# Designing a minibinder against a putative phage metallopeptidase domain-containing protein

The target is a putative phage metallopeptidase domain-containing protein from the Terrabacteria group.

Target sequence: MRWELCRKTHTRLQRIARALGFTHVDPSRIFCVRGYGSTSEAWARIWGLPTLWQQVLETRPAYVVEIIEPEFSRLPKDEQDRVLIHELLHIPRTFSGAIRPHRTPSFRITRRTVERLYRRLLATRHGAGHPPAAGRRARVVAGNGAPTLLPPRPSAAARTAPRRRRTRGRR

Starting binder: SVIERLEDLSSSFRDFKKDVKDGKIDEEEAMEQLIIFLIIFGQLFEQAPSDPDVDPDEYKEYLAIFADMLHLYIRLKKKRR

The predicted pose of the binder on its target:
């Protein structure tokens, strides 16, 4: 496997994270690479610096987002955004170096979740539109009858960074 | 597979070490790339004991390569200070 640093992907990830309100994502601790791996069928991967190594190296949490070429670039650009959103969802709100699994009791990375976030990304990109709605998911409105949506919370069961990787993430 | 990624990563790291020794990568860029190696390799090691069982001799080889990564990181960090 060979990789190279990818500044374009880094900028793109930063813009997506900002547009989606992922304020926990520290762009100075995200490293983006392109890789040409013959052993992978994925479009992207995310890697986290394990806590033990953070201590040994006396450094802060960090992540690598690896774009798998040529597969990633063959996707339409909207699908590329969905792939990148999926990888960002693996980053816990604590930005700890752990990788959120696809399923916990309180959170799932699903096609539906990614699509909902993609639609929100589109709304933000069209500028002023009216993306008032970030709070819509976390807000209770008395008398409207709609179910209360709370932001997903990482499960406490995964204190030691389950390091579980993505599975089918994007089909 | 995990083993295939570890093999590919090991080969890439050997090429990287040579490039650093030959001065083809400045020290700041070398540190950035080395952190990437440590992140990916470290996480693969957390995954390697899963199924199927990895041959112990192969695991020892990958552990030696990881130790080389750590030693290089420490050397480069000392040079900057």
């Amino acid at each position: 496997m060979r990789w190279e640093l990818c500044r374009k992907t880094h900028t793109r990830l930063q813009r997506i994270a900002r547009a989606l309100g992922f304020t926990h994502v520290d762009p100075s601790r995200i490293f983006c690479v392109r890789g040409y791996g013959s052993t992978s069928e994925a479009w992207a991967r995310i890697w986290g610096l394990p806590t033990l190594w953070q201590q040994v190296l006396e450094t802060r949490p960090a992540y690598v987002v690896e774009i798998i070429e040529p597969e990633f670039s063959r996707l339409p650009k909207d699908e590329q955004d969905r792939v990148l959103i999926h990888e960002l969802l693996h980053i816990p709100r604590t930005f700890s170096g752990a990788i959120r699994p696809h399923r916990t009791p309180s959170f799932r990375i699903t096609r539906r979740t990614v699509e909902r976030l993609y639609r929100r990304l589109l709304a933000t990109r069209h500028g002023a539109g009216h993306p008032p709605a970030a709070g819509r998911r976390a807000r209770v409105v008395a008398g409207n009858g709609a179910p209360t949506l709370l932001p997903p919370r990482p499960s406490a069961a995964a204190r030691t960074a389950p390091r579980r990787r993505r599975t089918r993430g994007r089909r | 597979s995990v083993i295939e990624r570890l093999e590919d990563l090991s080969s890439s790291f050997r090429d990287f070490k040579k490039d650093v020794k030959d001065g083809k990568i400045d020290e700041e860029e070398a540190m950035e790339q080395l952190i990437i190696f440590l992140i990916i390799f470290g996480q693969l090691f957390e995954q390697a004991p899963s199924d199927p069982d990895v041959d112990p001799d192969e695991y020892k080889e990958y552990l030696a390569i990881f130790a080389d990564m750590l030693h290089l990181y420490i050397r480069l960090k000392k040079k900057r200070r």

All structures and binding outcomes here are computed predictions, untested by experiment.

## Trial 1: E4L+I40L+F66Y

For E4L+I40L+F66Y, predicted binding to the target is steady. On the binder's second helix, L40 keeps its predecessor's contact with target W47 and adds M1 and W3. On the third, Y66 adds a hydrogen bond to target W53, while L4, on the first, only grazes target M1. The pose shifts and contacts with target L5, W47 and L57 are lost elsewhere, perhaps offsetting the gains. The starting design remains the template for further mutation.

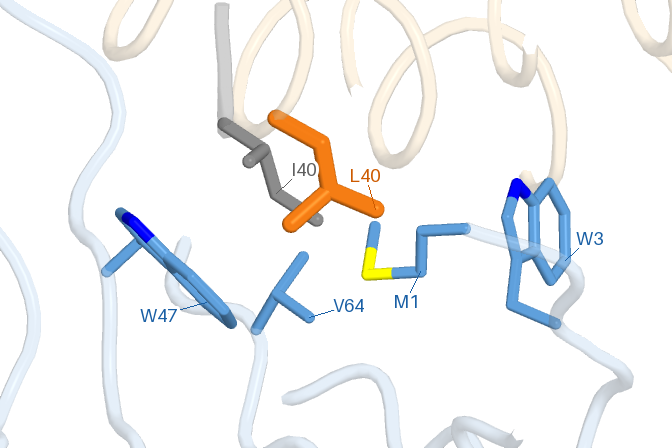
I40L near target M1, W3, W47 and V64, with the old side chain gray, the new one orange and target residues blue. Throughout, dashed lines are the polar contacts of just the one model drawn; some don't hold up in repeat predictions, and the text doesn't count them.

## Trial 2: I39T

I39T is predicted to make the binder bind the target far better. I39, on the second helix, lies against target W47, G48, L49, A62 and V64, and threonine keeps all but A62. Both side chains branch at the beta carbon, but threonine is shorter, so it may seat the helix more comfortably against the target's strands. Binder E29 also gains contact with target L5. This variant becomes the template.

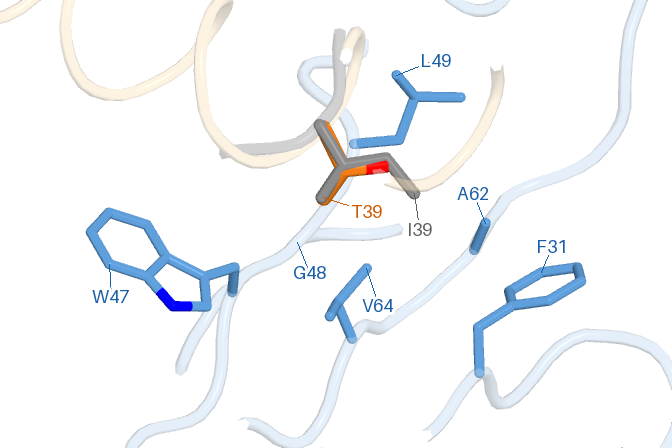
I39T with target F31, W47, G48, L49, A62 and V64.

## Trial 3: I35R+L70F

Built from the template, the I35R+L70F variant is predicted to be a much weaker binder. In the template, I35 rests on target F31, and L70 on target W53 and L57. The variant cannot be placed reliably, so its contacts are unknown. Burying arginine's charge against F31 could be costly, but this trial cannot separate the two mutations. Neither is kept.

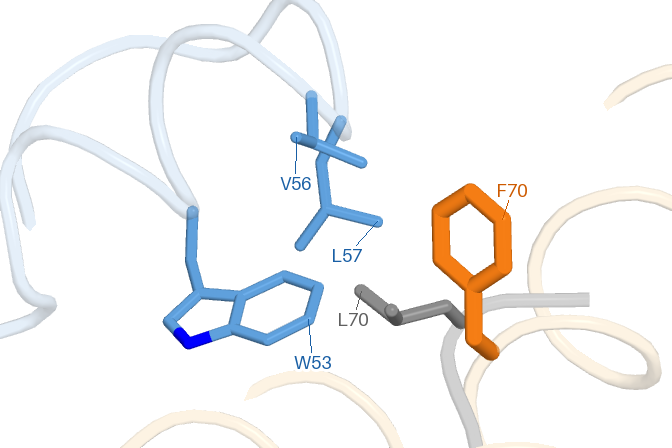
L70F with target W53, V56 and L57.

## Trial 4: Q33R

Carrying Q33R, the binder improves on the template in predicted binding. Q33, on the second helix, touches only target L5, whereas arginine reaches both L5 and W3 on the same strand. Its long aliphatic stem and flat guanidinium group suit a leucine and an indole ring, which plausibly explains the gain. R33 joins the template.

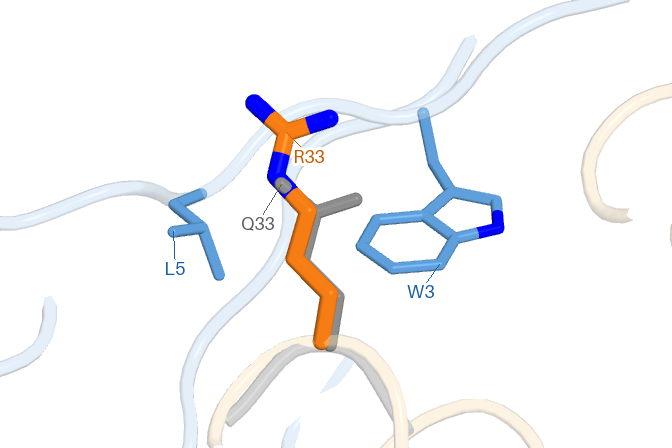
Q33R with target W3 and L5.

## Trial 5: L44V+E46Q

By prediction, L44V+E46Q probably gives a worse binder. V44 still meets target W47, but Q46 gives up the glutamate's contact with target P50 and only brushes W53. Binder S12 loses its hydrogen bond to the backbone of target M1, and T39 slips off target G48. The interface seems to loosen in several places, and the pair is dropped.

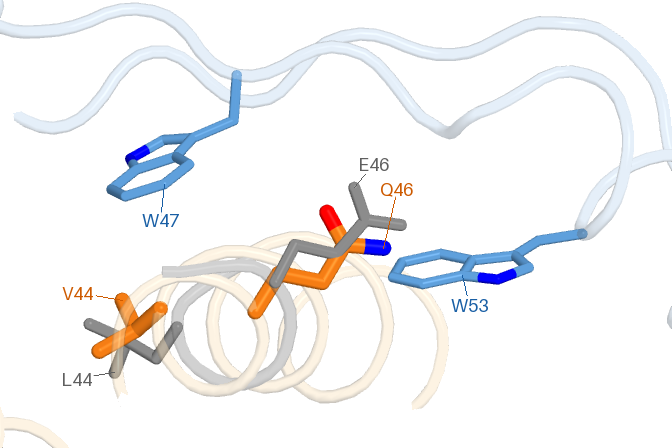
E46Q+L44V with target W47 and W53, the old binder laid onto the new pose.

## Trial 6: F37D

With F37D, computed binding holds level. F37, on the second helix, leans on target W3, and aspartate keeps that contact while adding a hydrogen bond to it. Binder Y73 loses its hydrogen bond to target T59. An aromatic ring appears dispensable at position 37, but the template is unchanged.

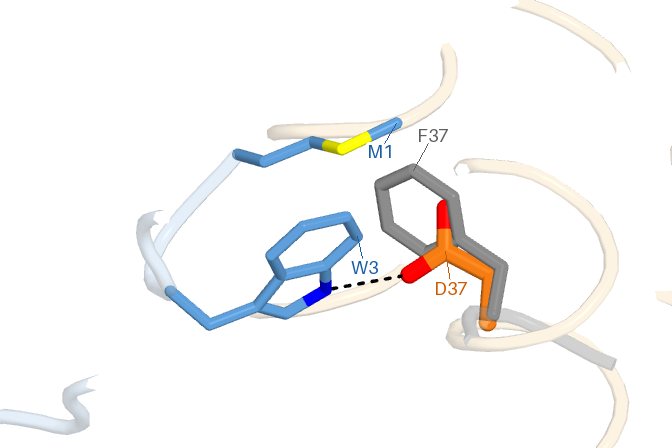
F37D with target M1 and W3.

## Trial 7: R33A

R33A makes the binder bind far worse in the model. Alanine has no lasting contact where arginine covers target W3 and L5. Binder L9 and I40 pick up contacts with W3, evidently without compensating, and S12 loses its hydrogen bond to the target backbone. Alanine, glutamine and arginine rank in order of length, suggesting that this position needs reach. R33 stays.

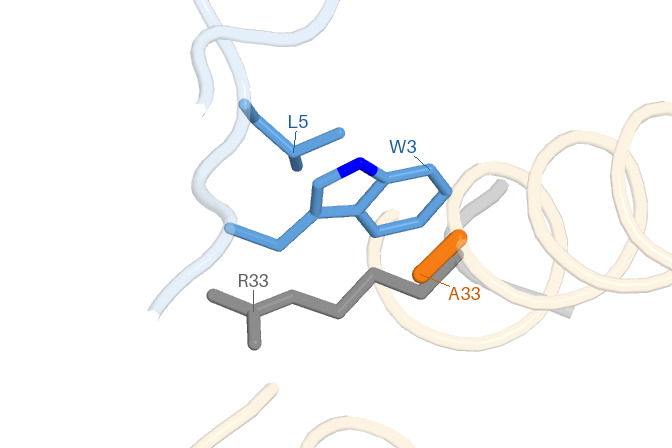
R33A with target W3 and L5.

## Trial 8: I74F

The I74F variant is predicted to be neither stronger nor weaker than the template. On the third helix, phenylalanine settles onto target L57, which isoleucine scarcely reaches. However, binder L70 loses both W53 and L57 of the target, and Y73 switches its hydrogen bond from target T59 to the L57 backbone. Contacts seem merely redistributed, and I74 is retained.

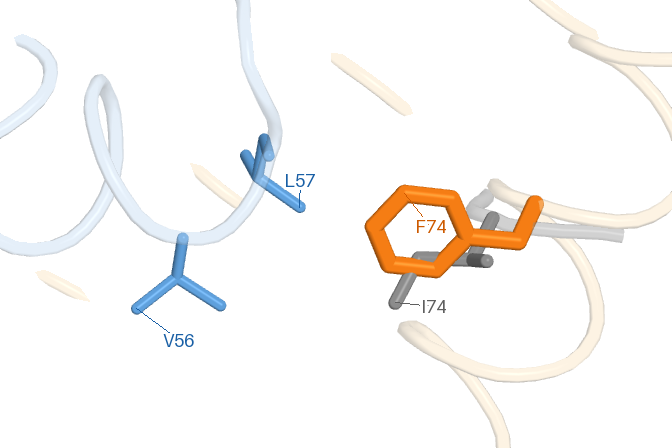
I74F with target V56 and L57.

## Trial 9: V2E+L9P

Carrying V2E+L9P, the binder is impaired in predicted binding. Position 2 stays clear of the target, and position 9 loses its faint contact with target W3. Proline lacks a backbone amide hydrogen and may distort the first helix. Consistent with that, the pose shifts, binder R5 loses its salt bridge to target E66, and S12 loses its hydrogen bond to target M1. Both mutations are discarded.

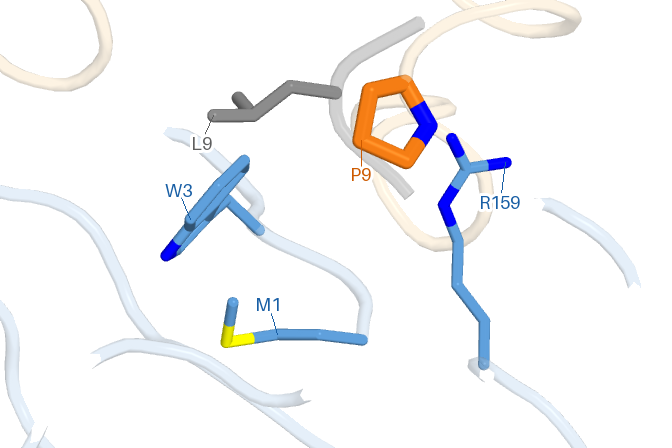
L9P with target M1, W3 and R159, the old binder laid onto the new pose.

## Trial 10: T39M+Q43H+S50Y

T39M+Q43H+S50Y is expected to give a far worse binder. No dependable pose emerges. In the template, T39 fits among target W47, G48, L49 and V64, Q43 lies on W47 and hydrogen-bonds to the G48 backbone, and binder S50 is free. Methionine may crowd a site that favored shortening, or histidine may spoil the hydrogen bond, but neither is tested alone. The template stands.

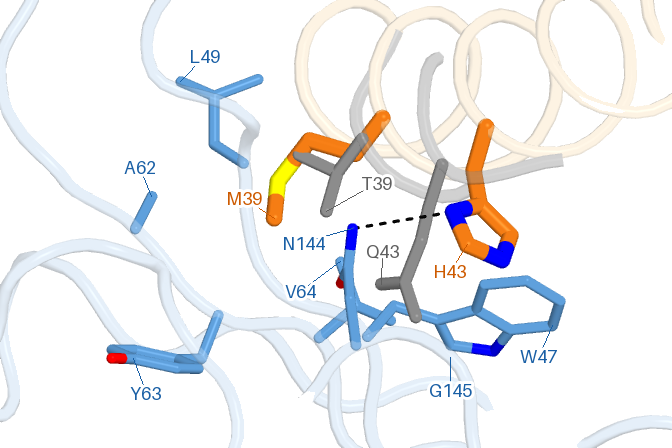
T39M+Q43H with target W47, L49, A62, Y63, V64, N144 and G145.

## Trial 11: F37H+L70F

For F37H+L70F, predicted binding is higher. H37 preserves the contact with target W3. F70 keeps target W53 and L57 and adds V56, so the larger ring covers more of this hydrophobic helix face. That is a plausible source of the gain, though histidine may contribute. The result also points to I35R as the likelier liability in trial 3. Both mutations enter the template.

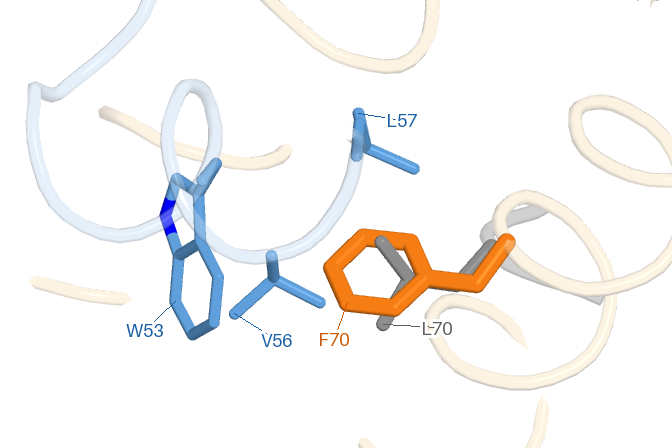
L70F with target W53, V56 and L57.

## Trial 12: E29N+Q43S+E46F

E29N+Q43S+E46F is predicted to make the binder bind worse. N29 leaves target L5 and only skims R7. S43 preserves both the contact with target W47 and the hydrogen bond to G48, while F46 exchanges target P50 for W53. Losing L5 or P50 may matter, but the three effects are entangled. None is carried forward.

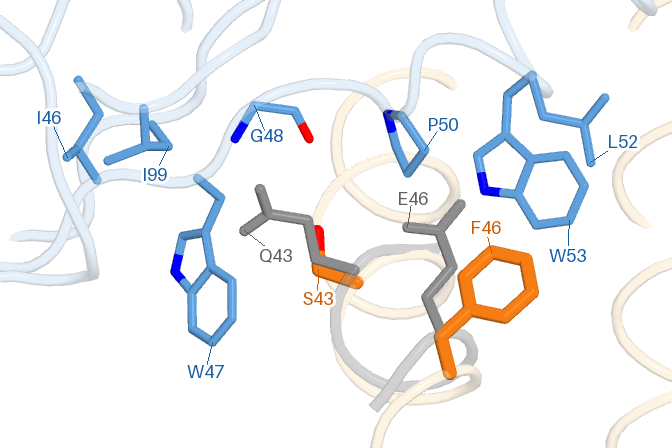
Q43S+E46F with target I46, W47, G48, P50, L52, W53 and I99.

## Trial 13: Q47E

The Q47E variant matches the template in predicted strength. Neither side chain at this second-helix position holds a contact with the target, which probably explains why the charge matters little. Small changes elsewhere include a new hydrogen bond from the binder's G42 backbone to target W53 and the loss of F70's contact with that residue. Q47 remains.

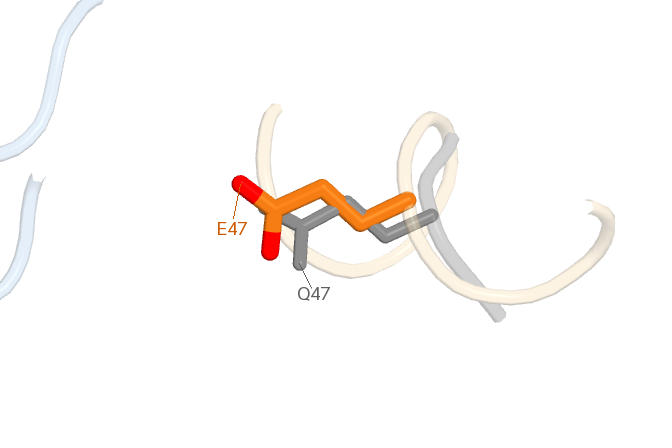
Q47E, with the old binder laid onto the new pose and no target residue close enough to draw.

## Trial 14: T39V+I40M+E46L

With T39V+I40M+E46L, the binder is improved in modelled binding. Valine, similar to threonine in shape but nonpolar, keeps target W47, G48, L49 and V64. M40 retains target W47 but loses V64. L46 spans target P50 and W53, where glutamate meets only P50, and the binder's G42 backbone hydrogen-bonds to W53. A better match to this hydrophobic surface may explain the gain, though no single mutation can be credited. All three join the template.

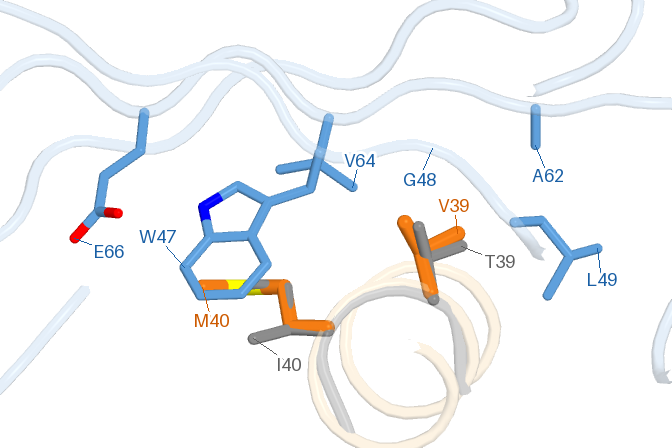
T39V+I40M with target W47, G48, L49, A62, V64 and E66.

## Trial 15: S12M

According to the prediction, S12M is probably neutral. On the first helix, serine's hydrogen bond to target W3 gives way to methionine's packing against R2 and W3. Binder D8 and L9 gain contacts with target M1, but R5 loses its salt bridge to target E66. The exchanges seem to cancel, and S12 stays.

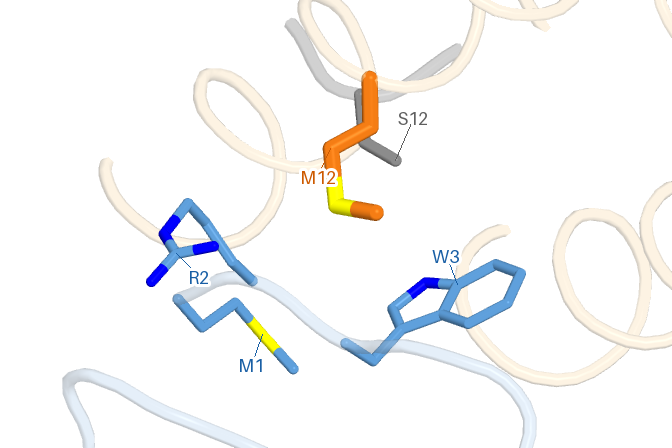
S12M with target M1, R2 and W3.

## Trial 16: M40K+E58Q+F66A

For M40K+E58Q+F66A, predicted binding is lower. K40 still touches target W47 and forms a salt bridge with target E66, but binder R5 loses its own bridge to E66 and its contacts with M1 and W47. Binder A66 hardly reaches target W53, which phenylalanine covers, and binder position 58 stays outside the interface. A salt bridge that only replaces another may not repay the lost packing. The template is kept.

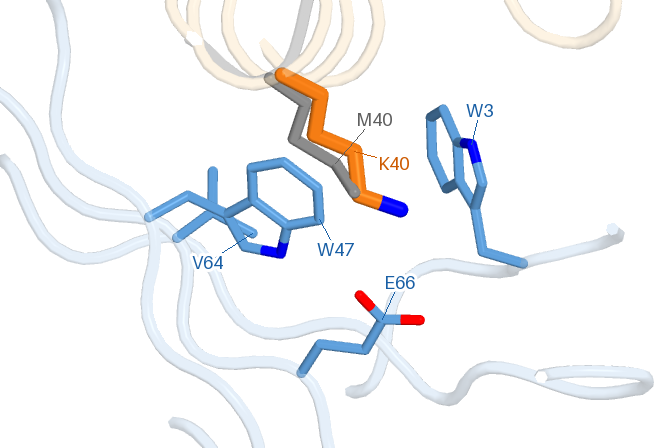
M40K with target W3, W47, V64 and E66.

## Trial 17: F45Y

With F45Y, the binder is expected to bind no differently. F45, on the second helix, rests against target W53, while tyrosine makes only glancing contact. This contact is apparently peripheral, and the mutation is not adopted.

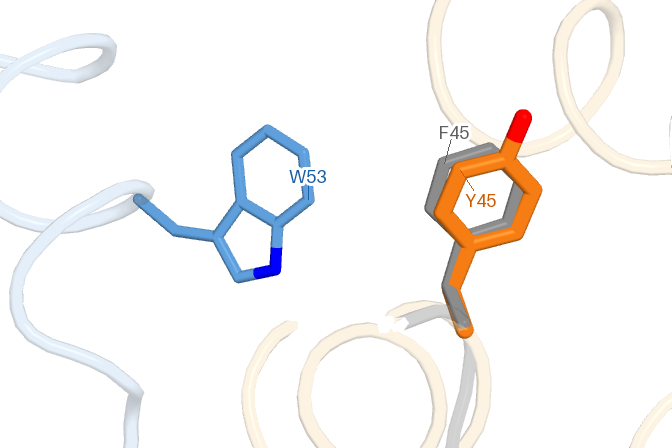
F45Y with target W53.

## What the target wants from a binder

The best design is the template from trial 14, carrying Q33R+F37H+I39V+I40M+E46L+L70F relative to the start. It has a confidently modelled interface and far better predicted binding than the starting design.

Final binder: SVIERLEDLSSSFRDFKKDVKDGKIDEEEAMERLIIHLVMFGQLFLQAPSDPDVDPDEYKEYLAIFADMFHLYIRLKKKRR

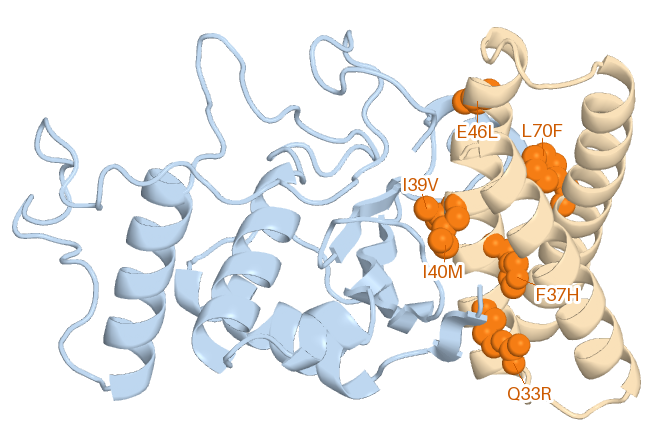
The final complex, with the target pale blue, the binder pale orange and side chains that differ from the start as orange spheres.

The predictions favor a largely hydrophobic second helix laid across the target's strands. The clearest preferences are for a long side chain at binder position 33, with arginine covering target W3 and L5, and a small, beta-branched one at 39, threonine or valine, beside target W47, G48, L49 and V64. Binder I35 and I36 cover target F31, while M40, Q43 and L44 surround target W47, with Q43 hydrogen-bonding to the G48 backbone.

On the target's W53, V56 and L57 helix, the favored designs place nonpolar side chains: leucine at binder position 46 and phenylalanine at 66 and 70, although none of these is tested alone. Binder R5 adds a salt bridge to target E66 at the interface's edge. Binder positions 12, 37, 45, 47 and 74 tolerate the substitutions tried.

The predictions argue most directly against shortening binder residue 33. With less certainty, because they arrive alongside other mutations, they also disfavor a charge at 35, a long side chain at 39, lysine at 40, alanine at 66 and proline within the first helix.